Designing a helical minibinder against a Micrococcaceae ESAT-6 protein

A tryptophan set among nonpolar side chains on one of the target's helices is the most distinctive residue of this site. The target is the type VII secretion system (Wss) protein ESAT-6 from Micrococcaceae, possibly just one domain of it, and the binder is an 83-residue minibinder with two helices. All structures here, and all verdicts on whether a mutation helps, hurts or preserves binding, come from computation rather than measurement.

Target sequence: MTDAPKINATMADLDAAAHAGPFRQALTGGKRITFPDPGEMEWTKAEEFLNDLIKASTQEMVKKWLSEEDFKKLMDAKLNLYQINELGRRIMAHYEAIFGPQEKGTGSTGS

Starting binder: SELERIKAHNRRVMREVARNVRETQRLFRLAARLMGELERAEAEGDDERAARVLAELIEAIRRSHRSFRRATVLKIFFVRPVN

Modelled complex:
Amino acid sequence: MTDAPKINATMADLDAAAHAGPFRQALTGGKRITFPDPGEMEWTKAEEFLNDLIKASTQEMVKKWLSEEDFKKLMDAKLNLYQINELGRRIMAHYEAIFGPQEKGTGSTGS
Amino acid sequence: SELERIKAHNRRVMREVARNVRETQRLFRLAARLMGELERAEAEGDDERAARVLAELIEAIRRSHRSFRRATVLKIFFVRPVN
């Protein structure tokens, strides 16, 4: 009987460190779109996405973030400024609910 | 004016986006260094150091994904000028 080689880490260890899950949004007409968890991007894609993030327009960024089909659904919904801002707030809250409050400064300890 | 308020808002958004992009880049570099340290500790059979470095690596990855997600979502608040 042979001993298995020592494994210091598994994919489960890496998954536990990274996982947040996608955000799913319902739109009119029974349409649904998924905002994938950016942390689940393959790492070379993540680096390219990150490096372009400052220079890209928001539409260019969202196009790279969503599937082609879901990007079209989002653009076709013609959301107004209040709606897109509220969507952003809900996506941000989704990630903060999973990972807890931001750990910047003494303000986070006063809540 | 309304245009000046939008510009000021967008400057604030992009400052926060940039802050999180830089943090993510720094954490990616830290993770790369820790992977090298882990490989060395494993090669030397130093199990205690390997365990400590692995924990630091997992935390660096977790922090990098947190800042990456924030930078991505914050970009949504950038207001495209009308017309």

That tryptophan is target W65, and binder T72 and I76 rest against it at the start. The binder's first helix runs along target L50, L53 and I54, while its second reaches from target A9 and A17 past P38 to M92. Each round mutates the parent sequence, meaning the best design so far, and is compared with it.

The first round changes Q to R at position 25, on the first helix, and computed binding goes up. The glutamine hydrogen bonds to target N51. Arginine keeps that bond and also lies against target L50, so its longer side chain plausibly serves both a polar and a nonpolar neighbor. R25 joins the parent sequence.

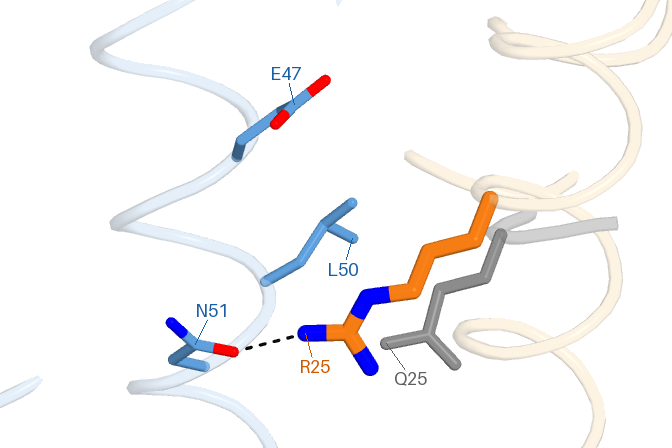
Q to R at position 25 near target E47, L50 and N51, with the old side chain gray, the new one orange and target residues blue. Each close-up shows one of several predicted models, with close polar atoms joined by dashes; some don't hold up in repeat predictions, and the text doesn't count them.

E to K at position 23, also on the first helix, is predicted to be tolerated. Neither side chain has a lasting contact with the target, which probably explains why reversing the charge matters so little. The parent sequence keeps E23.

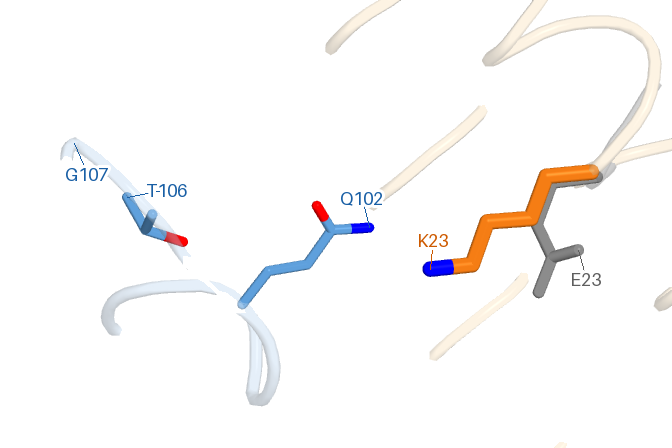
E to K at position 23, with target Q102, T106 and G107.

With E to L at position 59, on the second helix, computed binding stays level. The glutamate does not engage the target, and leucine finds no nonpolar partner there. The mutation is set aside.

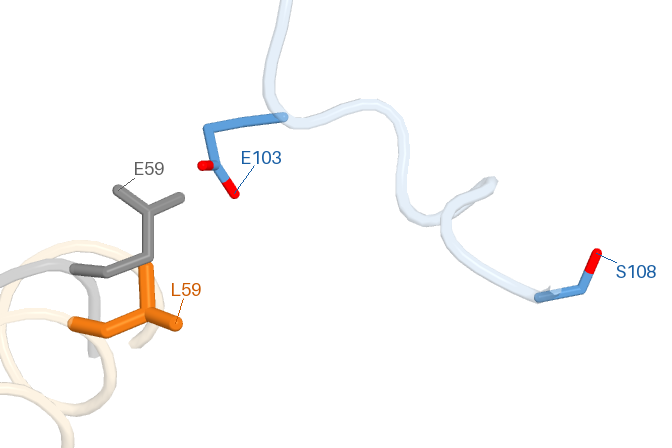
E to L at position 59, with target E103 and S108.

D to N at position 47 is predicted to be neutral. This second-helix aspartate only grazes target K6 and N8, and the uncharged asparagine holds no steady contact, so there seems little to lose. D47 stays.

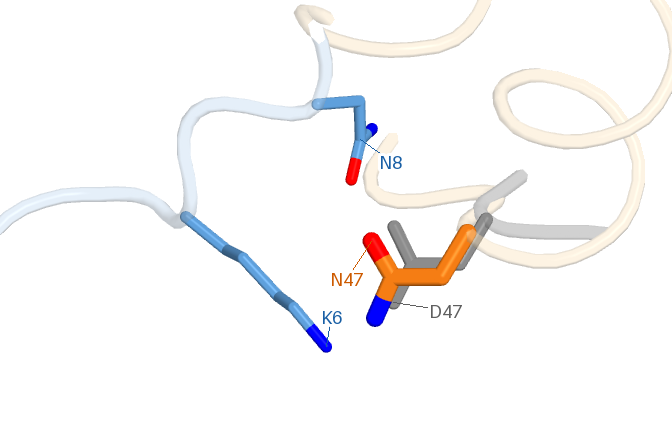
D to N at position 47, with target K6 and N8.

Changing E to D at position 42, on the first helix, gives a comparable predicted binder. In the parent sequence the glutamate just brushes target K6 and I7, and the shorter aspartate falls out of reach. It is not adopted.

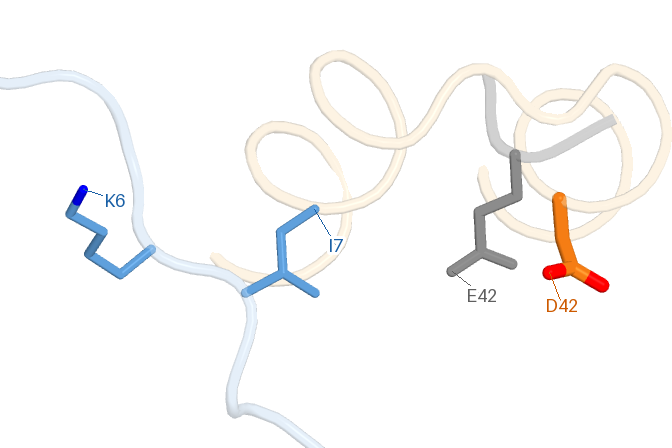
E to D at position 42, with target K6 and I7.

R to K at position 63 is predicted to be tolerated. Both are positive, and neither settles against the target from this spot on the second helix. The salt bridge from binder R70 to target E96 disappears without evident cost. The parent sequence is unchanged.

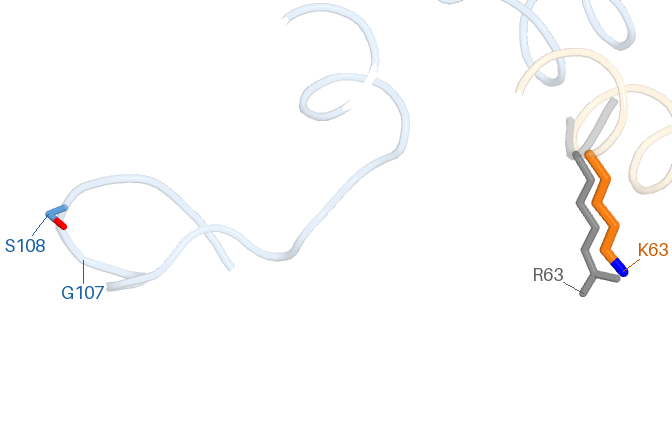
R to K at position 63, with target G107 and S108.

R to K at position 25 is predicted to impair binding. Lysine still touches target L50 and hydrogen bonds to N51, though binder F68 loses target L53. The local contacts do not explain the drop. Since arginine outperforms both glutamine and lysine, its broad, flat guanidinium group may matter more than charge alone. R25 is kept.

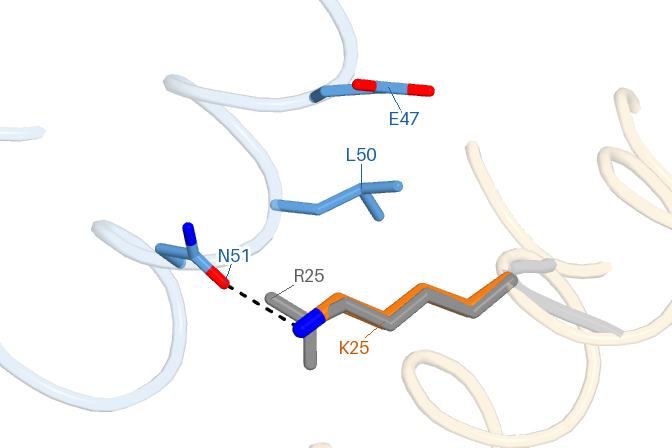
R to K at position 25, with target E47, L50 and N51.

F to Y at position 77, late in the second helix, makes a poorer predicted binder. The phenylalanine lies against target N85, G88 and R89. Tyrosine keeps the first two and hydrogen bonds to the backbone of R89. That bond may not repay the cost of taking a hydroxyl out of water, and F77 remains.

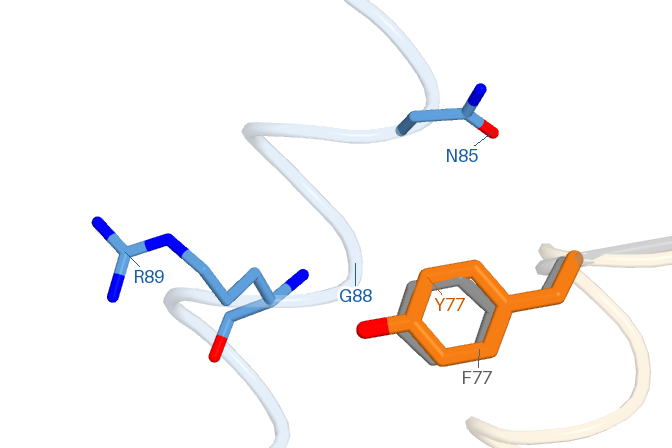
F to Y at position 77, with target N85, G88 and R89.

The next round combines A to S at position 31 with H to R at position 65, and the pair is predicted to be advantageous. On the first helix, A31 skims target W43, while serine has no steady contact. On the second, H65 rests on target A18 and G39, whereas arginine stays against G39 and hydrogen bonds to the backbones of A17 and G39. A long hydrogen bond donor suits exposed carbonyls around such small residues, but neither mutation is tested alone, so the gain belongs to the pair. Both enter the parent sequence.

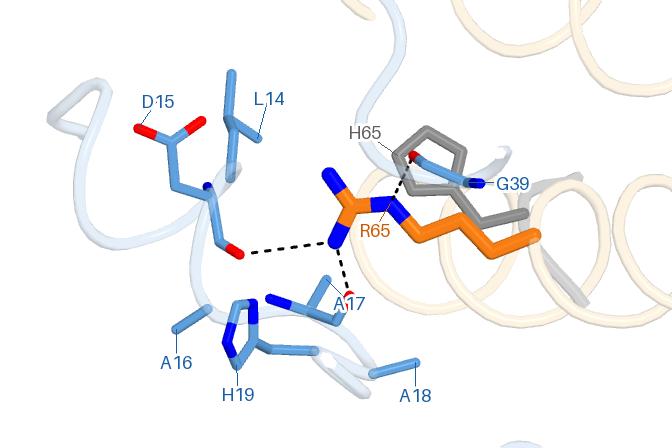
H to R at position 65, with target L14 through H19 and G39.

F to L at position 68 leaves computed binding about where it was. The ring sits among target P38, M41, A46, F49 and L50, and leucine retains only P38. New contacts elsewhere, such as binder T72 with target M61, might compensate, but others are lost, so the tolerance is not clearly explained. F68 stays.

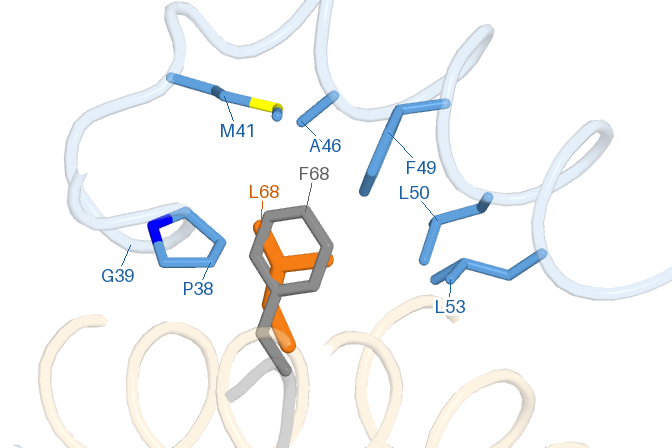
F to L at position 68, with target P38, M41, A46, F49 and L50 among the residues shown.

R to G at position 69 is predicted to be tolerated. This second-helix arginine forms a salt bridge with target D37, hydrogen bonds to the A18 backbone and leans on P38 and Y95. Glycine gives up nearly all of that. Binder R65 picks up the bond to target A18 and reaches F99, which may cushion the loss. The parent sequence retains R69.

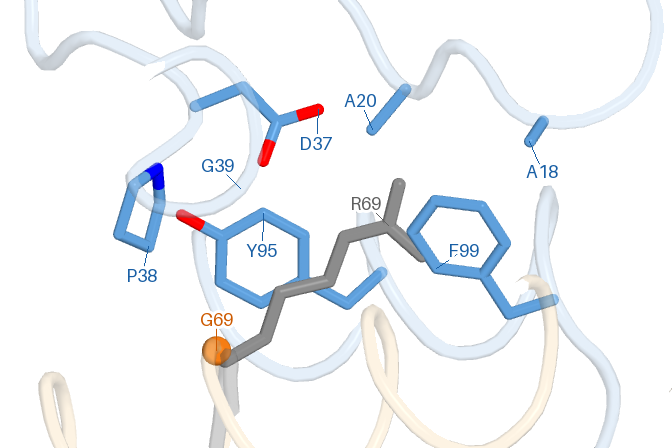
R to G at position 69, with target residues including A18, D37, P38 and Y95.

V to W at position 17, together with V to Y at position 73, is predicted to be severely damaging. Binder V17 lightly touches target L53 and I54, and tryptophan settles on I54. Binder V73 fits against target G88, M92 and Y95, while tyrosine meets W65, I91 and M92 instead. Large rings replacing small side chains may push the helices out of place, though the blame cannot be divided between them. Both valines stay.

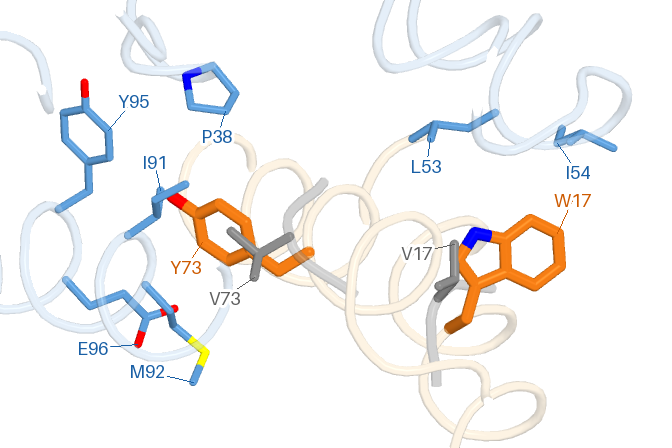
V to Y at position 73 and V to W at position 17, with target residues including L53, I54, I91 and M92.

F to Y at position 77 is tried on the current parent sequence, and computed binding goes down. In this parent's model the phenylalanine occupies a nonpolar pocket of target F35, W65, I84, L87, G88 and I91. Tyrosine lies against G88, R89 and M92 instead. As in the earlier round, the hydroxyl seems a poor match for these surroundings, and it is dropped.

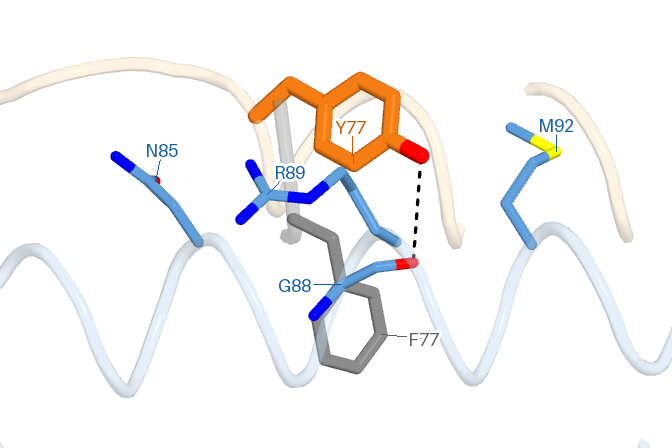
F to Y at position 77, with the old binder laid onto the new pose and target N85, G88, R89 and M92 drawn.

A to Q at position 71, on the second helix, is predicted to impair binding. Alanine only just reaches target L53, and glutamine presses against it. Putting a polar amide beside a leucine probably costs more than the extra contact returns. A71 is retained.

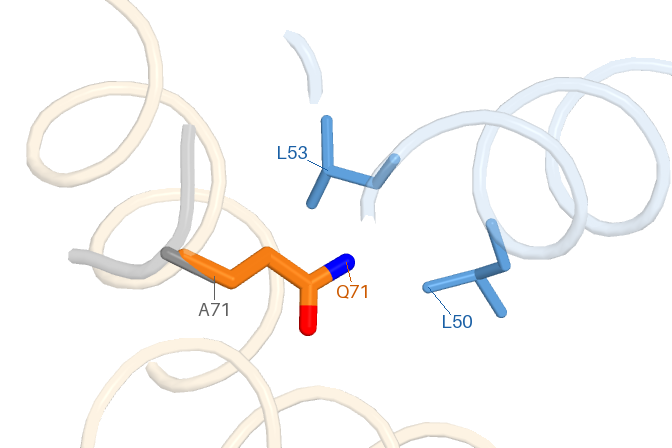
A to Q at position 71, with target L50 and L53.

Pairing F to R at position 28 with L to Y at position 57 is predicted to be neutral. Binder F28 covers target A46, E47 and L50. Arginine instead forms a salt bridge with E47, lies along W43 and hydrogen bonds to its backbone. Binder L57 touches target L14, a contact tyrosine loses. The two effects could cancel or could both be small. Neither mutation goes forward.

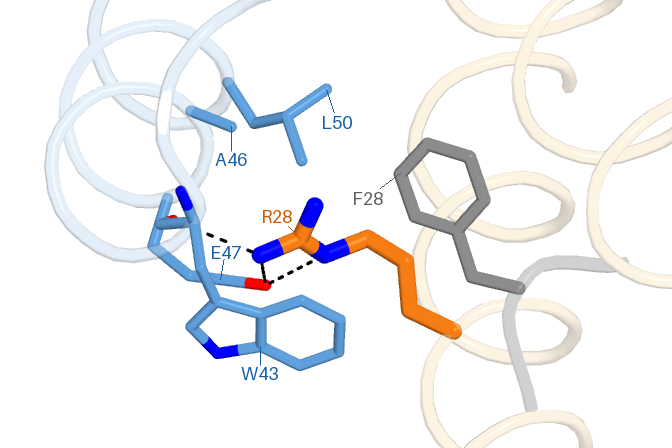
F to R at position 28, with target W43, A46, E47 and L50.

R to F at position 69 plus T to F at position 72 yields a poorer predicted binder. Binder F69 gives up the bonds to target D37 and A18 and lies on I91, M92 and Y95. Binder T72 touches target P38, F49 and W65, and phenylalanine adds L53 and M61. Two rings one helical turn apart may crowd the interface, although either alone could be responsible. The pair is discarded.

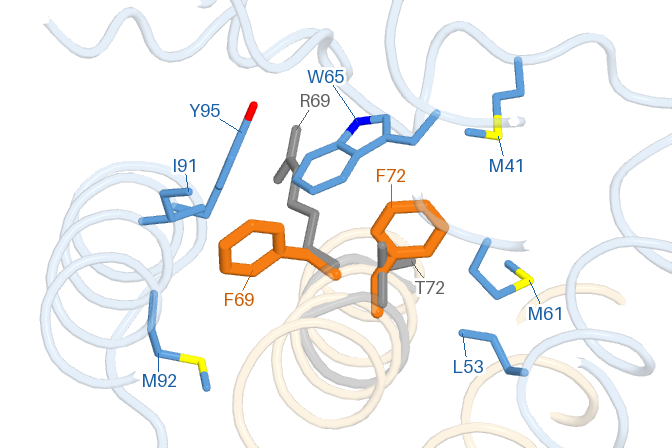
R to F at position 69 and T to F at position 72, with target residues including L53, W65, I91 and Y95.

T to I at position 72 is predicted to improve binding. Isoleucine keeps the threonine's contacts with target P38, F49 and W65 and adds L53. It has the same branched shape but is a little larger and lacks the hydroxyl, which likely suits this greasy hollow. Binder R62 also gains a salt bridge with target E103. I72 becomes part of the parent sequence.

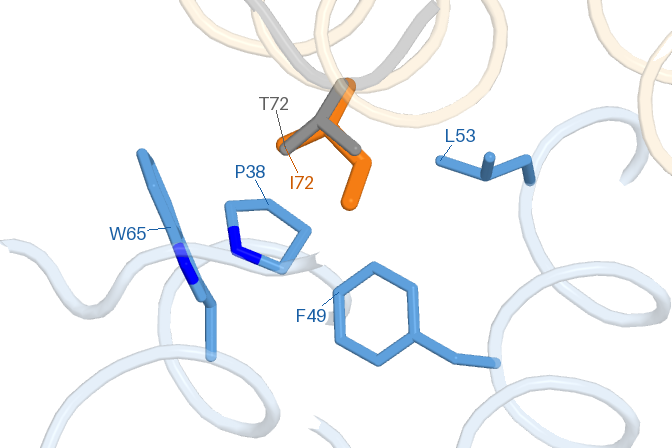
T to I at position 72, with target P38, F49, L53 and W65.

With A to F at position 32 and R to K at position 69, computed binding goes down. On the first helix, phenylalanine turns the alanine's glancing contact with target W43 into a full one. Lysine reproduces the arginine's contacts with target A18, D37, P38 and Y95. Binder I61 loses target A17, but the contacts offer no clear cause, and neither mutation can be singled out. Both are left behind.

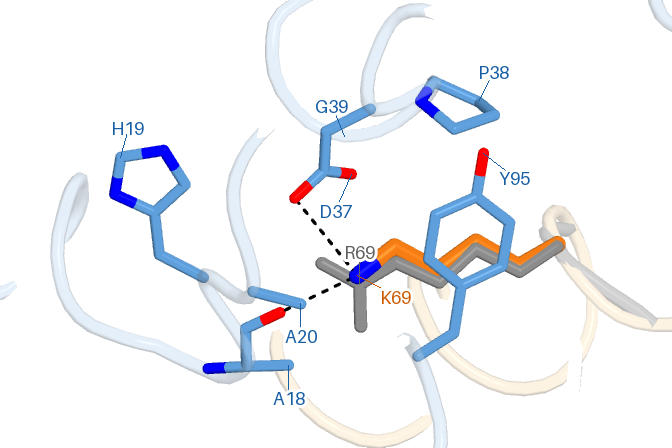
R to K at position 69, with target residues including A18, D37, P38 and Y95.

R to M at position 69 is predicted to be damaging. Methionine keeps target P38 and Y95 and adds W65, I91 and M92, but loses the bonds to D37 and A18. Glycine lost those too and was tolerated in an earlier parent sequence, so their absence is unlikely to be the whole cause. A nonpolar side chain turning toward target W65 may disturb the surrounding fit. R69 stays.

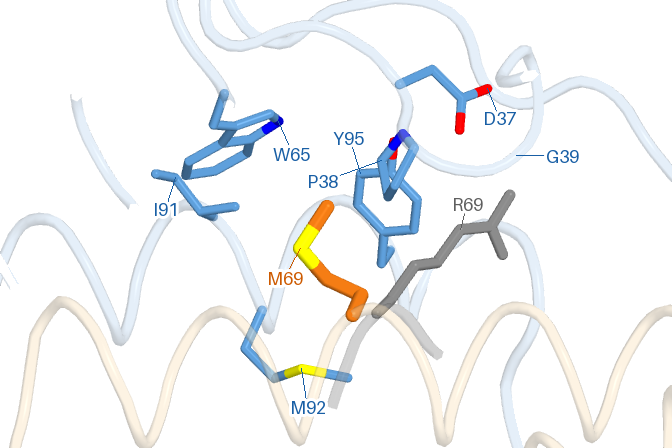
R to M at position 69, with target residues including D37, P38, W65, M92 and Y95.

The best design overall carries Q to R at position 25, A to S at position 31, H to R at position 65 and T to I at position 72. It is a far better predicted binder than the start, and its interface is modelled with confidence.

Final binder: SELERIKAHNRRVMREVARNVRETRRLFRLSARLMGELERAEAEGDDERAARVLAELIEAIRRSRRSFRRAIVLKIFFVRPVN

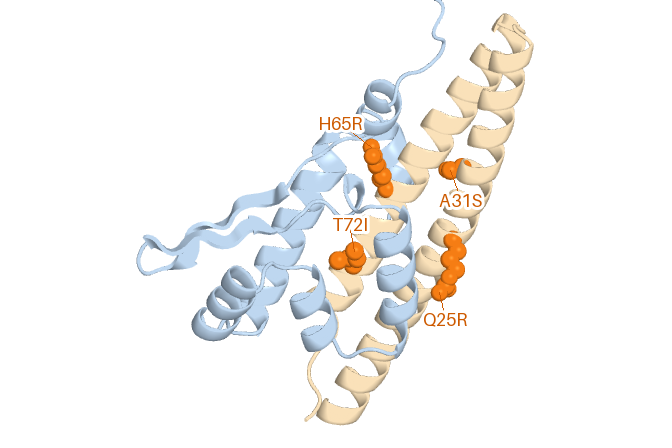
The final complex, with the target pale blue, the binder pale orange and side chains that differ from the start as orange spheres.

For this target, the predictions favor a closely fitted nonpolar core around target F49, L53 and W65, carried by binder positions 68, 72, 73, 76 and 77. Isoleucine is preferred to threonine at 72 and phenylalanine to tyrosine at 77, while 68 accepts phenylalanine or leucine. Alanine suits 71, and the valines at 17 and 73 are best not enlarged together.

Around that core, the predictions favor arginine at binder position 25, against target L50 and N51, and at 65, facing target backbone, though the latter is tested only alongside S31. Arginine is also the safe choice at 69, near target D37, despite the tolerance for glycine. The substitutions tried at binder positions 23, 42, 47, 59 and 63 make little predicted difference. The things to avoid are lysine at 25, methionine at 69, added polar groups at 71 and 77, and pairs of bulky rings introduced just to make more contact.